Nanobody replacements against a Pseudonocardiaceae penicillinase repressor

The target was the penicillinase repressor from Pseudonocardiaceae, possibly one domain of it: MRGDLETKILEVLWSTERPLYVRDVLLRINEQRDMPLAYTTVLTVLKRLTDKGAAIRKRTGRSFVYSPAAEDEAALAVRGVLHQHGEAAVMHFVKQASADPRLREELRLTANIS

The starting nanobody, numbered sequentially along its chain: QVQLVETGGGLVQAGGSLRLSCATSGFLSSSYRSGWYRQAPGKERELVASIANEYNRNYADSVKGRFTISRDNAKNTISLEMNSLKPDDTAVYYCNITPRRTGRVLNWGQGTQVTVSS

This is the structural model for those sequences.
């Protein structure tokens, strides 16, 4: 389960389409905080997200930029389940989504198109 | 089908405040964009505010600085705090939810009337 700060930092990464420096993430996360986080705290969380495969670090000159490893939280979650369980997860996903009226039509449309 | 129920509208003096709430059976997460729209008599429905997450909010120019959109994913609610209301804000207000990837509007609610008297 992802911690609260990890979730908030991922949300900052998803708030823009461009990769962000640690400084960029720091400024955005601190806009809404009474007690600002330190640069090293944000860096540590970004490294942890990268180690978990939730973020991608890329060198740009002398610095690093970060981007999310998937387009949104749902994509990250599915990526993890498929990585861990492979084809078995596909079968269970289809069964469970088909049983949920909120999801059934979306599954049908997506499956028939592909 | 996704249900959306808007509440909190009413009659208010110019300069006053209202807080609209939208309860939904739909999904509220960073994979979805939530929005408030309004439609005044004789006008087209227009976007008022939208939110993807705490760090991704957009507002129509006519409401910037006066309105604040928020979303509580645990309670499945979308809120619009409206301050410094003007007669031009008079309209029926609607919320909706759109998957960010597809952009397909899932449903519309019945709306809630906001009337601002001068």
């Amino acid at each position: 389960m992802r911690g609260d700060l990890e979730t908030k930092i991922l949300e900052v990464l998803w708030s823009t389409e461009r990769p962000l420096y640690v400084r960029d993430v720091l400024l955005r996360i601190n806009e809404q905080r009474d007690m600002p986080l330190a640069y090293t705290t944000v860096l540590t969380v970004l490294k942890r997200l990268t180690d978990k495969g939730a973020a991608i670090r890329k060198r740009t000159g002398r610095s690093f930029v970060y981007s999310p490893a998937a387009e949104d939280e749902a994509a990250l979650a599915v990526r993890g389940v498929l990585h861990q369980h492979g084809e078995a997860a596909v079968m269970h996903f289809v069964k469970q989504a088909s049983a949920d009226p909120r999801l059934r039509e979306e599954l049908r449309l997506t499956a028939n198109i592909s | 089908q996704v249900q959306l129920v808007e509440t909190g509208g009413g009659l208010v003096q110019a300069g006053g405040s209202l807080r609209l709430s939208c309860a939904t059976s739909g999904f509220l997460s960073s994979s979805y964009r939530s929005g408030w729209y309004r439609q005044a008599p004789g006008k087209e429905r227009e976007l008022v505010a939208s939110i993807a997450n705490e760090y991704n909010r957009n507002y129509a120019d006519s409401v910037k600085g006066r309105f604040t959109i928020s979303r509580d994913n645990a309670k499945n609610t979308i809120s619009l705090e409206m301050n410094s209301l003007k007669p031009d804000d008079t309209a029926v207000y609607y919320c909706n939810i759109t998957p960010r990837r597809t952009g397909r509007v899932l449903n519309w609610g019945q709306g809630t009337q906001v009337t601002v008297s001068s």

All structures and binding effects here were predicted by computer, and none was measured.

Round 1 evaluated R100S+R104Y, which was predicted to bind more weakly than the starting design, the first incumbent. In the binder's CDR3, R100 had donated a hydrogen bond to the backbone of target W14, and R104 had formed a salt bridge with target E106. The variant could not be placed reliably on the target. Serine is much shorter than arginine and tyrosine is uncharged, so either replacement may have cost a contact.

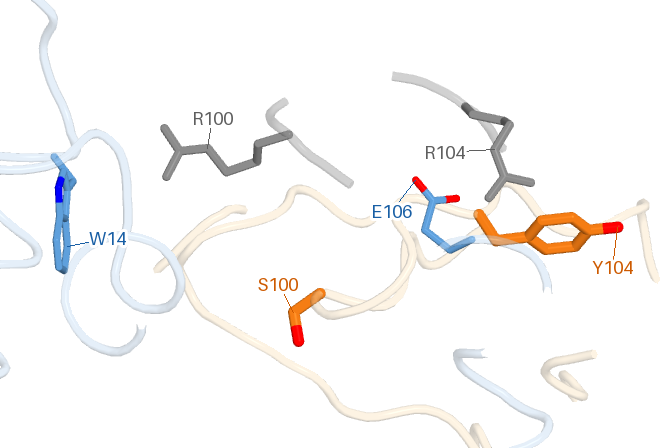
R100S+R104Y on the incumbent's pose near target W14 and E106, with old side chains gray, new ones orange and target residues blue. Only one of the repeated predictions is pictured each time, with dashes for its possible hydrogen bonds; the discussion ignores those that don't recur across predictions.

In round 2, S30V+Y55H yielded a much looser binder in the prediction. S30 in CDR1 had only grazed target W14, D72 and E73. Y55 in CDR2 had rested against target E11, V12, R28, I29 and Q32, with a hydrogen bond from its backbone to R28. No dependable complex emerged. The smaller histidine probably covered that helical surface less well, though valine may have contributed.

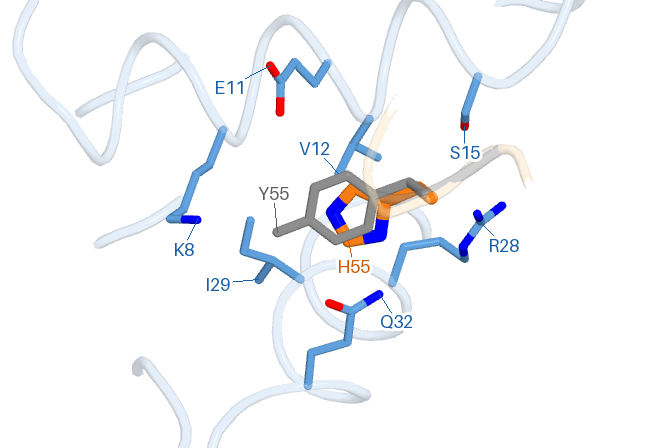
Y55H on the incumbent's pose among target K8, E11, V12, R28, I29 and Q32.

The predicted grip of the S31R variant loosened in round 3. S31 in CDR1 had sat against target D72, hydrogen bonding to it and to the backbone of target A74. Arginine might seem a good match for this acidic loop, but the variant's position was left uncertain, suggesting that the site had too little room for a long side chain.

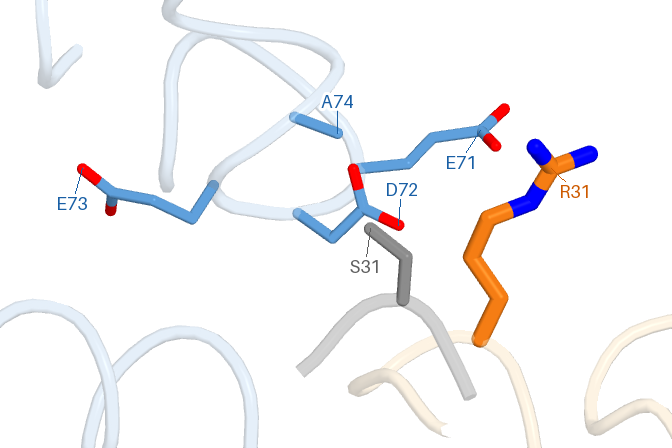
S31R beside target E71, D72, E73 and A74.

Round 4 evaluated F27V+R104F, which was computed to bind more weakly than the incumbent. The ring of F27 in CDR1 had leaned on target R102 and L103, near the binder's R104 salt bridge with target E106. Valine offers less nonpolar surface and phenylalanine cannot pair with a carboxylate. Either could have mattered, but no reliable structure was available to distinguish them.

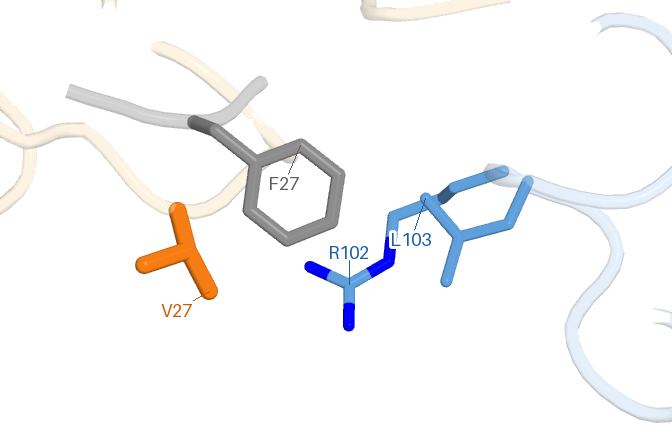
F27V on the incumbent's pose beside target R102 and L103.

Applied alone in round 5, S30D yielded a far looser modelled binder with no settled position on the target. The binder's serine had made only glancing contact with target W14, D72 and E73. Aspartate would have brought a negative charge close to that acidic pair, so repulsion was a plausible cause in this design.

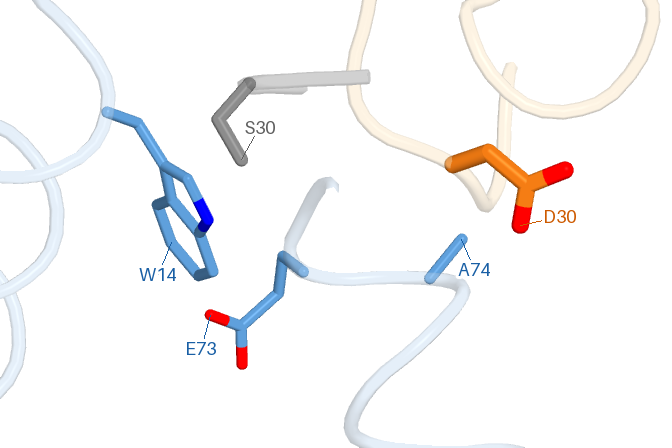
S30D on the incumbent's pose near target W14, E73 and A74.

In round 6, the computed grip of the A52I variant tightened, and it became the incumbent. A52 in CDR2 had made no consistent contact, and isoleucine merely brushed target W14, too little to explain the gain. Elsewhere, binder R100 acquired a salt bridge with target E17, while the backbone of binder Y55 lost its hydrogen bond to target R28. The bulkier, branched side chain may have acted indirectly by adjusting how the loops sat.

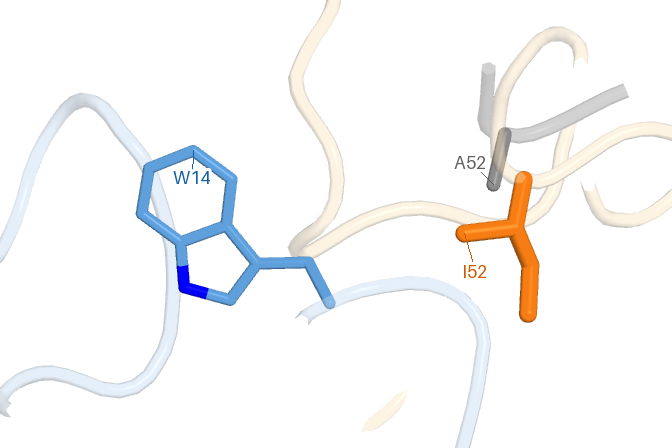
A52I beside target W14.

Round 7 evaluated S30D on the new incumbent, and the variant was predicted to bind far more weakly. Binder S30 now lay against target W14 and hydrogen bonded to target E73 through both backbone and side chain. Aspartate would have exchanged a hydroxyl donor for a charge that repels glutamate, which may explain why the model found no convincing complex.

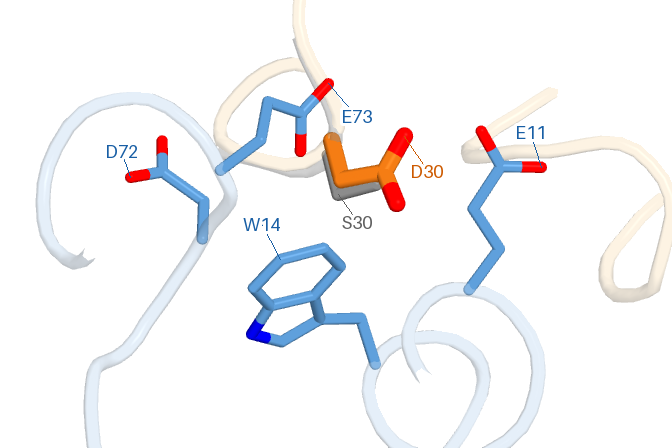
S30D on the incumbent's pose near target E11, W14, D72 and E73.

I52V+Y55T, applied in round 8, yielded a much looser predicted binder that could not be positioned with certainty. Both replacements shrank CDR2 side chains. I52 had only skimmed target W14, whereas Y55 had spread across target E11, V12, R28, I29 and Q32. Threonine's inability to span that patch seemed the likelier cause, although valine might also have undone some of the benefit of isoleucine.

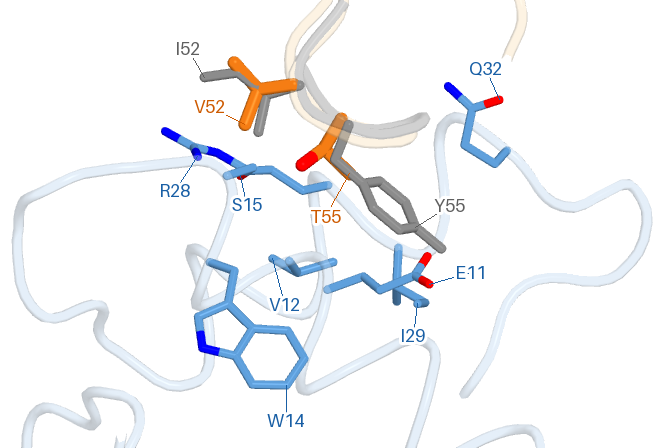
I52V+Y55T on the incumbent's pose near target E11, V12, W14, R28, I29 and Q32.

The modelled grip of the N53K+E54Y variant loosened sharply in round 9. In CDR2, N53 had hydrogen bonded to the backbone of target E11, and E54 had formed a salt bridge with target K8 while lying close to the like charge of E11. Tyrosine would have removed both attraction and repulsion, and lysine may have been too long to keep the backbone bond. With no trustworthy structure, neither could be singled out.

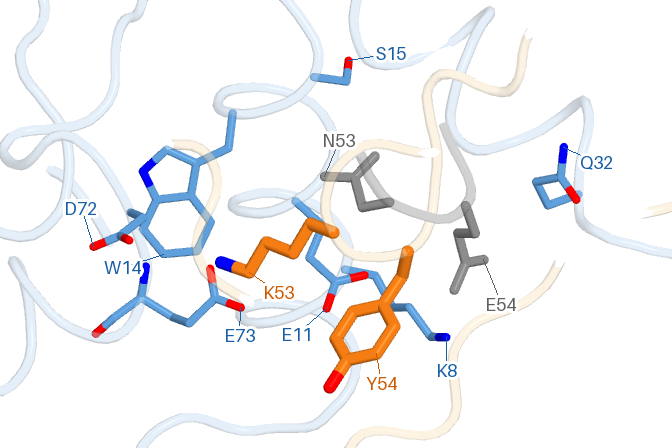
N53K+E54Y on the incumbent's pose near target K8, E11, S15 and Q32.

Round 10 evaluated S29N+Y55K, which was expected to bind far more weakly than the incumbent and gave no clear binding arrangement. S29 in CDR1 had hydrogen bonded to target D72, a bond that the longer asparagine might not reproduce. Lysine at binder position 55 would have put a flexible, charged chain where the ring had covered target V12 and I29, and beside the positive target R28.

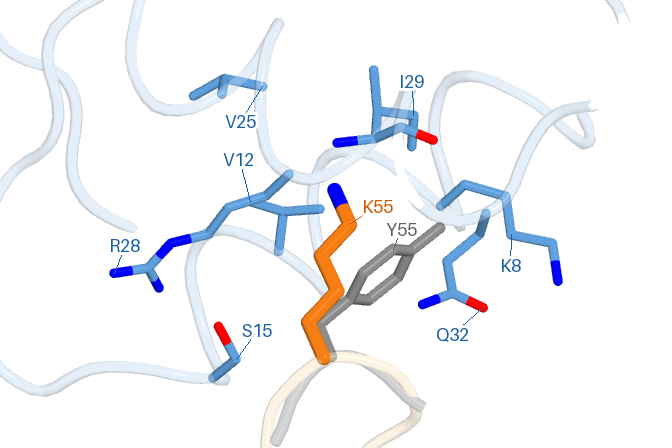
Y55K on the incumbent's pose among target K8, V12, R28, I29 and Q32.

In round 11, S30A+R100Y yielded a far looser computed binder whose placement was unresolved. Alanine lacked the hydroxyl with which binder S30 had bonded to target E73. Tyrosine lacked the charge with which binder R100 had engaged target E17, and may also have missed its hydrogen bond to the target W14 backbone. The loss could have come from either loop.

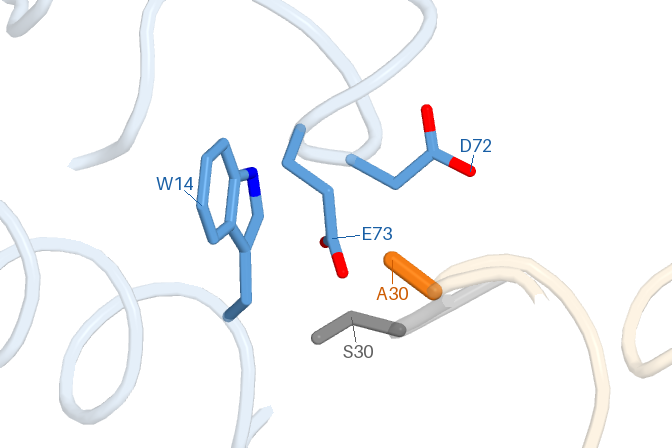
S30A on the incumbent's pose beside target W14, D72 and E73.

The predicted grip of the I52D+E54K variant loosened greatly in round 12, leaving no reliable complex. Aspartate put a charge where binder I52 had lightly met target W14, in the neighborhood of the acidic target E11 and E17. Lysine reversed the charge that binder E54 had paired with target K8, but could in principle have paired with E11 instead, so the reversal was not necessarily responsible.

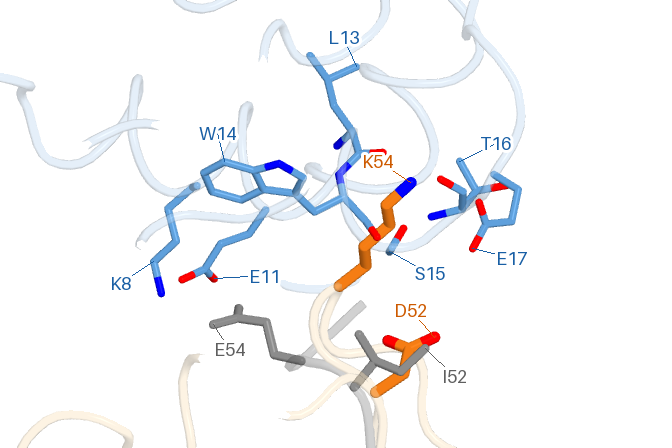
I52D+E54K on the incumbent's pose near target K8, E11, W14, S15 and E17.

Round 13 evaluated S30K+N53S, which was modelled as binding far more weakly than the incumbent, in no definite orientation. Lysine at binder position 30 suited the nearby acids in charge, but may have been crowded where serine had fitted against target W14 and E73. Serine at binder position 53 may have been too short for the asparagine's hydrogen bond to the target E11 backbone.

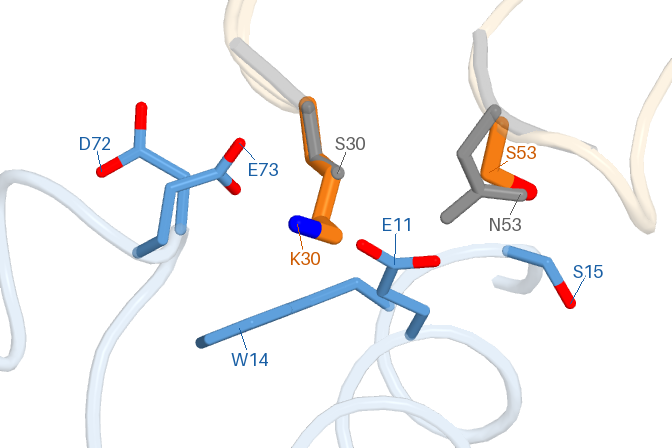
S30K+N53S on the incumbent's pose near target E11, W14, S15, D72 and E73.

S29G+R100M, applied in round 14, yielded a much looser binder in the model, again without a credible placement. Glycine removed the binder hydroxyl that had bonded to target D72. Methionine kept much of arginine's length but could supply neither the salt bridge to target E17 nor the hydrogen bond to the target W14 backbone. Losing these polar links probably mattered, in unknown proportions.

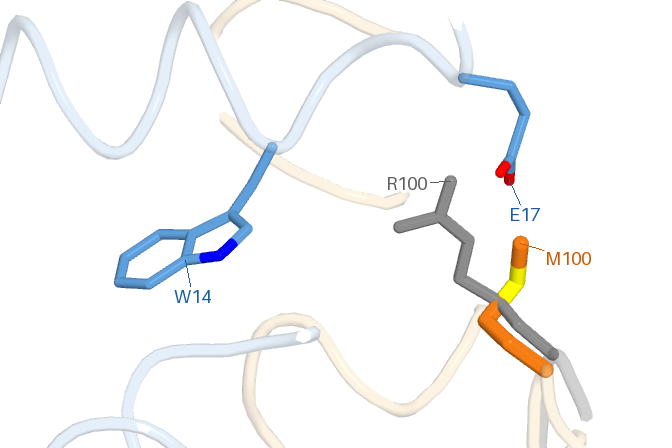
R100M on the incumbent's pose beside target W14 and E17.

In round 15, the computed grip of the S31I variant loosened markedly, and its position on the target was uncertain. Binder S31 had nestled against target D72 and hydrogen bonded to it. Isoleucine removed the hydroxyl and added branched, nonpolar bulk next to a carboxylate. Together with S31R, this suggested a site that did not accommodate large side chains.

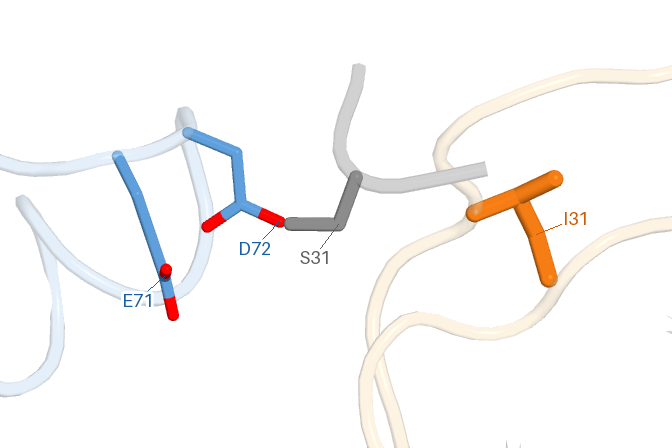
S31I on the incumbent's pose beside target E71 and D72.

Round 16 evaluated S31A+N56G, which was predicted to bind more strongly and replaced the incumbent. Binder A31 gave up the serine's hydrogen bond to target D72 but fitted against both E71 and D72. In CDR2, N56 had touched target S15 and bonded to its backbone, whereas glycine hardly reached it. Binder I52 now lay against S15, binder R33 gained a salt bridge with target E17, and binder S30 traded its side-chain hydrogen bond to target E73 for one to E11. Smaller residues may have let the loops settle closer, but neither replacement was tested alone.

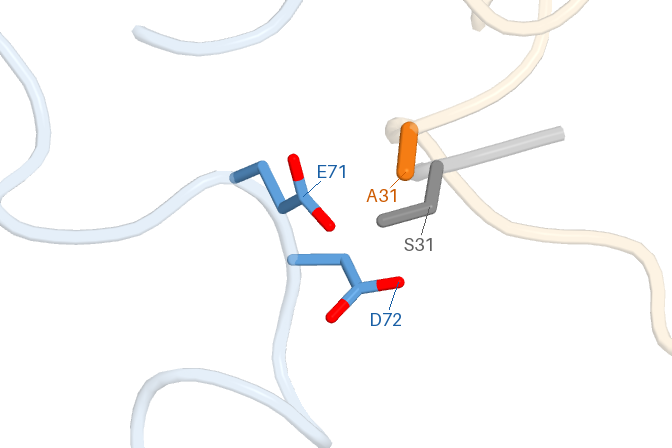
S31A beside target E71 and D72.

In round 17, N53Y+R57H yielded a far looser predicted binder with no well-defined complex. Binder N53 had by then become closely fitted to target E11 and S15, hydrogen bonding to both the backbone and side chain of E11. R57 in CDR2 had only marginal contact with target Q32. Forcing an aromatic ring into the asparagine's place was the more plausible cause, though histidine could not be excluded.

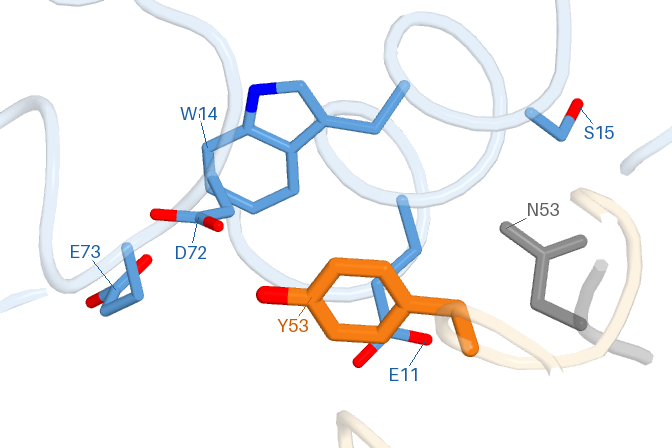
N53Y near target E11, W14, S15, D72 and E73.

The modelled grip of the P99R variant tightened in round 18, making it the incumbent. P99 in CDR3 had made no lasting contact, while arginine reached target E71 and formed a salt bridge. This new charge pair apparently outweighed the costs: binder S30 and N53 lost their hydrogen bonds to the target E11 side chain, and binder E54 again lay close to that like charge.

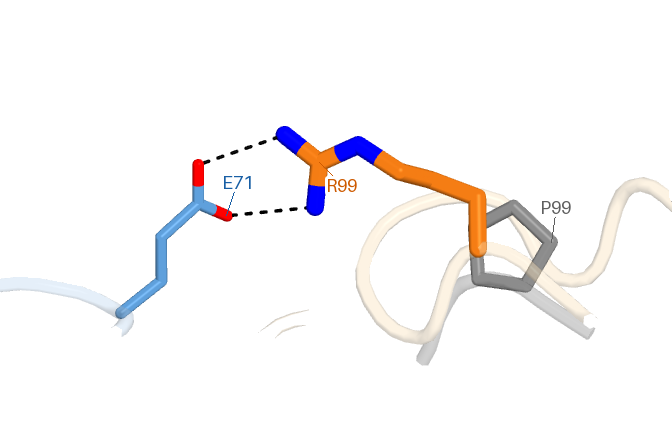
P99R beside target E71.

Round 19 evaluated S30D+E54R, which was predicted to bind about as strongly as the incumbent and was not carried forward. Binder D30 kept the serine's contact with target W14 but lost that with D72. Binder R54 exchanged the salt bridge with target K8 for one with E11, relieving the repulsion while still touching K8 and keeping its backbone hydrogen bond to target Q32. Since S30D alone had been very costly, either arginine compensated or the intervening replacements had made aspartate tolerable, perhaps because position 30 no longer bonded through its side chain to target E73.

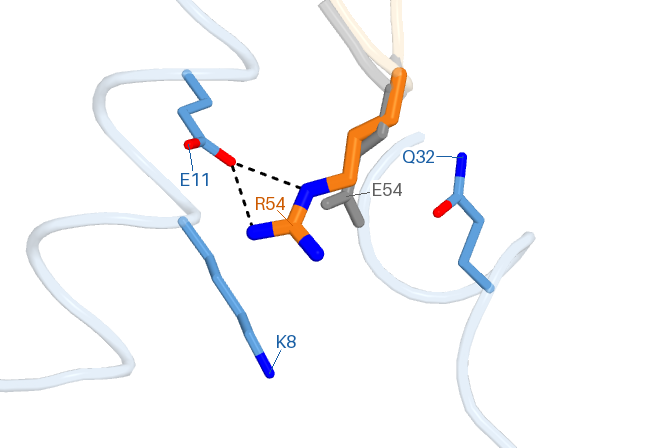
E54R beside target K8, E11 and Q32.

The best design was the incumbent from round 18, carrying S31A+A52I+N56G+P99R. It was predicted to bind far more strongly than the starting design, with a confidently modelled interface.

Its sequence was: QVQLVETGGGLVQAGGSLRLSCATSGFLSSAYRSGWYRQAPGKERELVASIINEYGRNYADSVKGRFTISRDNAKNTISLEMNSLKPDDTAVYYCNITRRRTGRVLNWGQGTQVTVSS

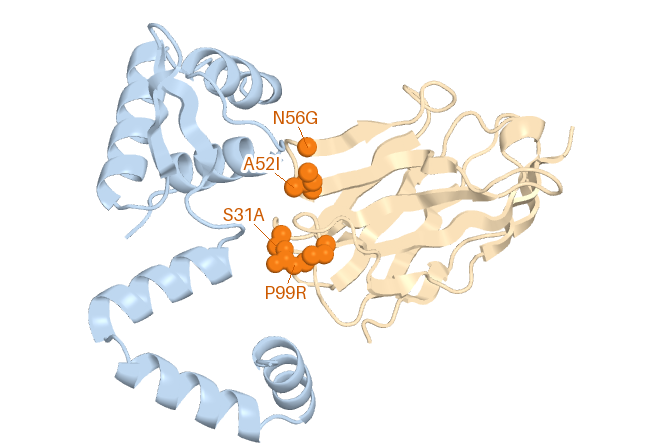
The final complex, with the target pale blue, the binder pale orange and side chains that differ from the start as orange spheres.

On the target's helices, the predictions favored a broad aromatic side chain at binder position 55, with tyrosine covering target K8, E11, V12, R28, I29 and Q32. Beside it they favored a compact hydrogen bond donor, N53, at the target E11 backbone, and the nonpolar I52 against target S15. Every variant that changed N53 or Y55 fared much worse, though always with a second replacement. Binder position 54 could pair with target K8 as glutamate or, in the S30D background, with E11 as arginine.

On the target's acidic loops, the predictions favored arginines that could reach a carboxylate: binder R99 for target E71, and binder R33 and R100 for target E17, with R100 also bonding to the target W14 backbone. Where CDR1 lay close against target W14, E71 and D72, they favored the small S29, S30 and A31, the last adopted together with G56. The early contacts of binder F27 and R104 were absent from the final interface. The predictions argued against bulk at binder position 31, even positively charged bulk, against S30D on its own, and against combinations that removed the Y55 ring, the N53 amide or the R100 charge.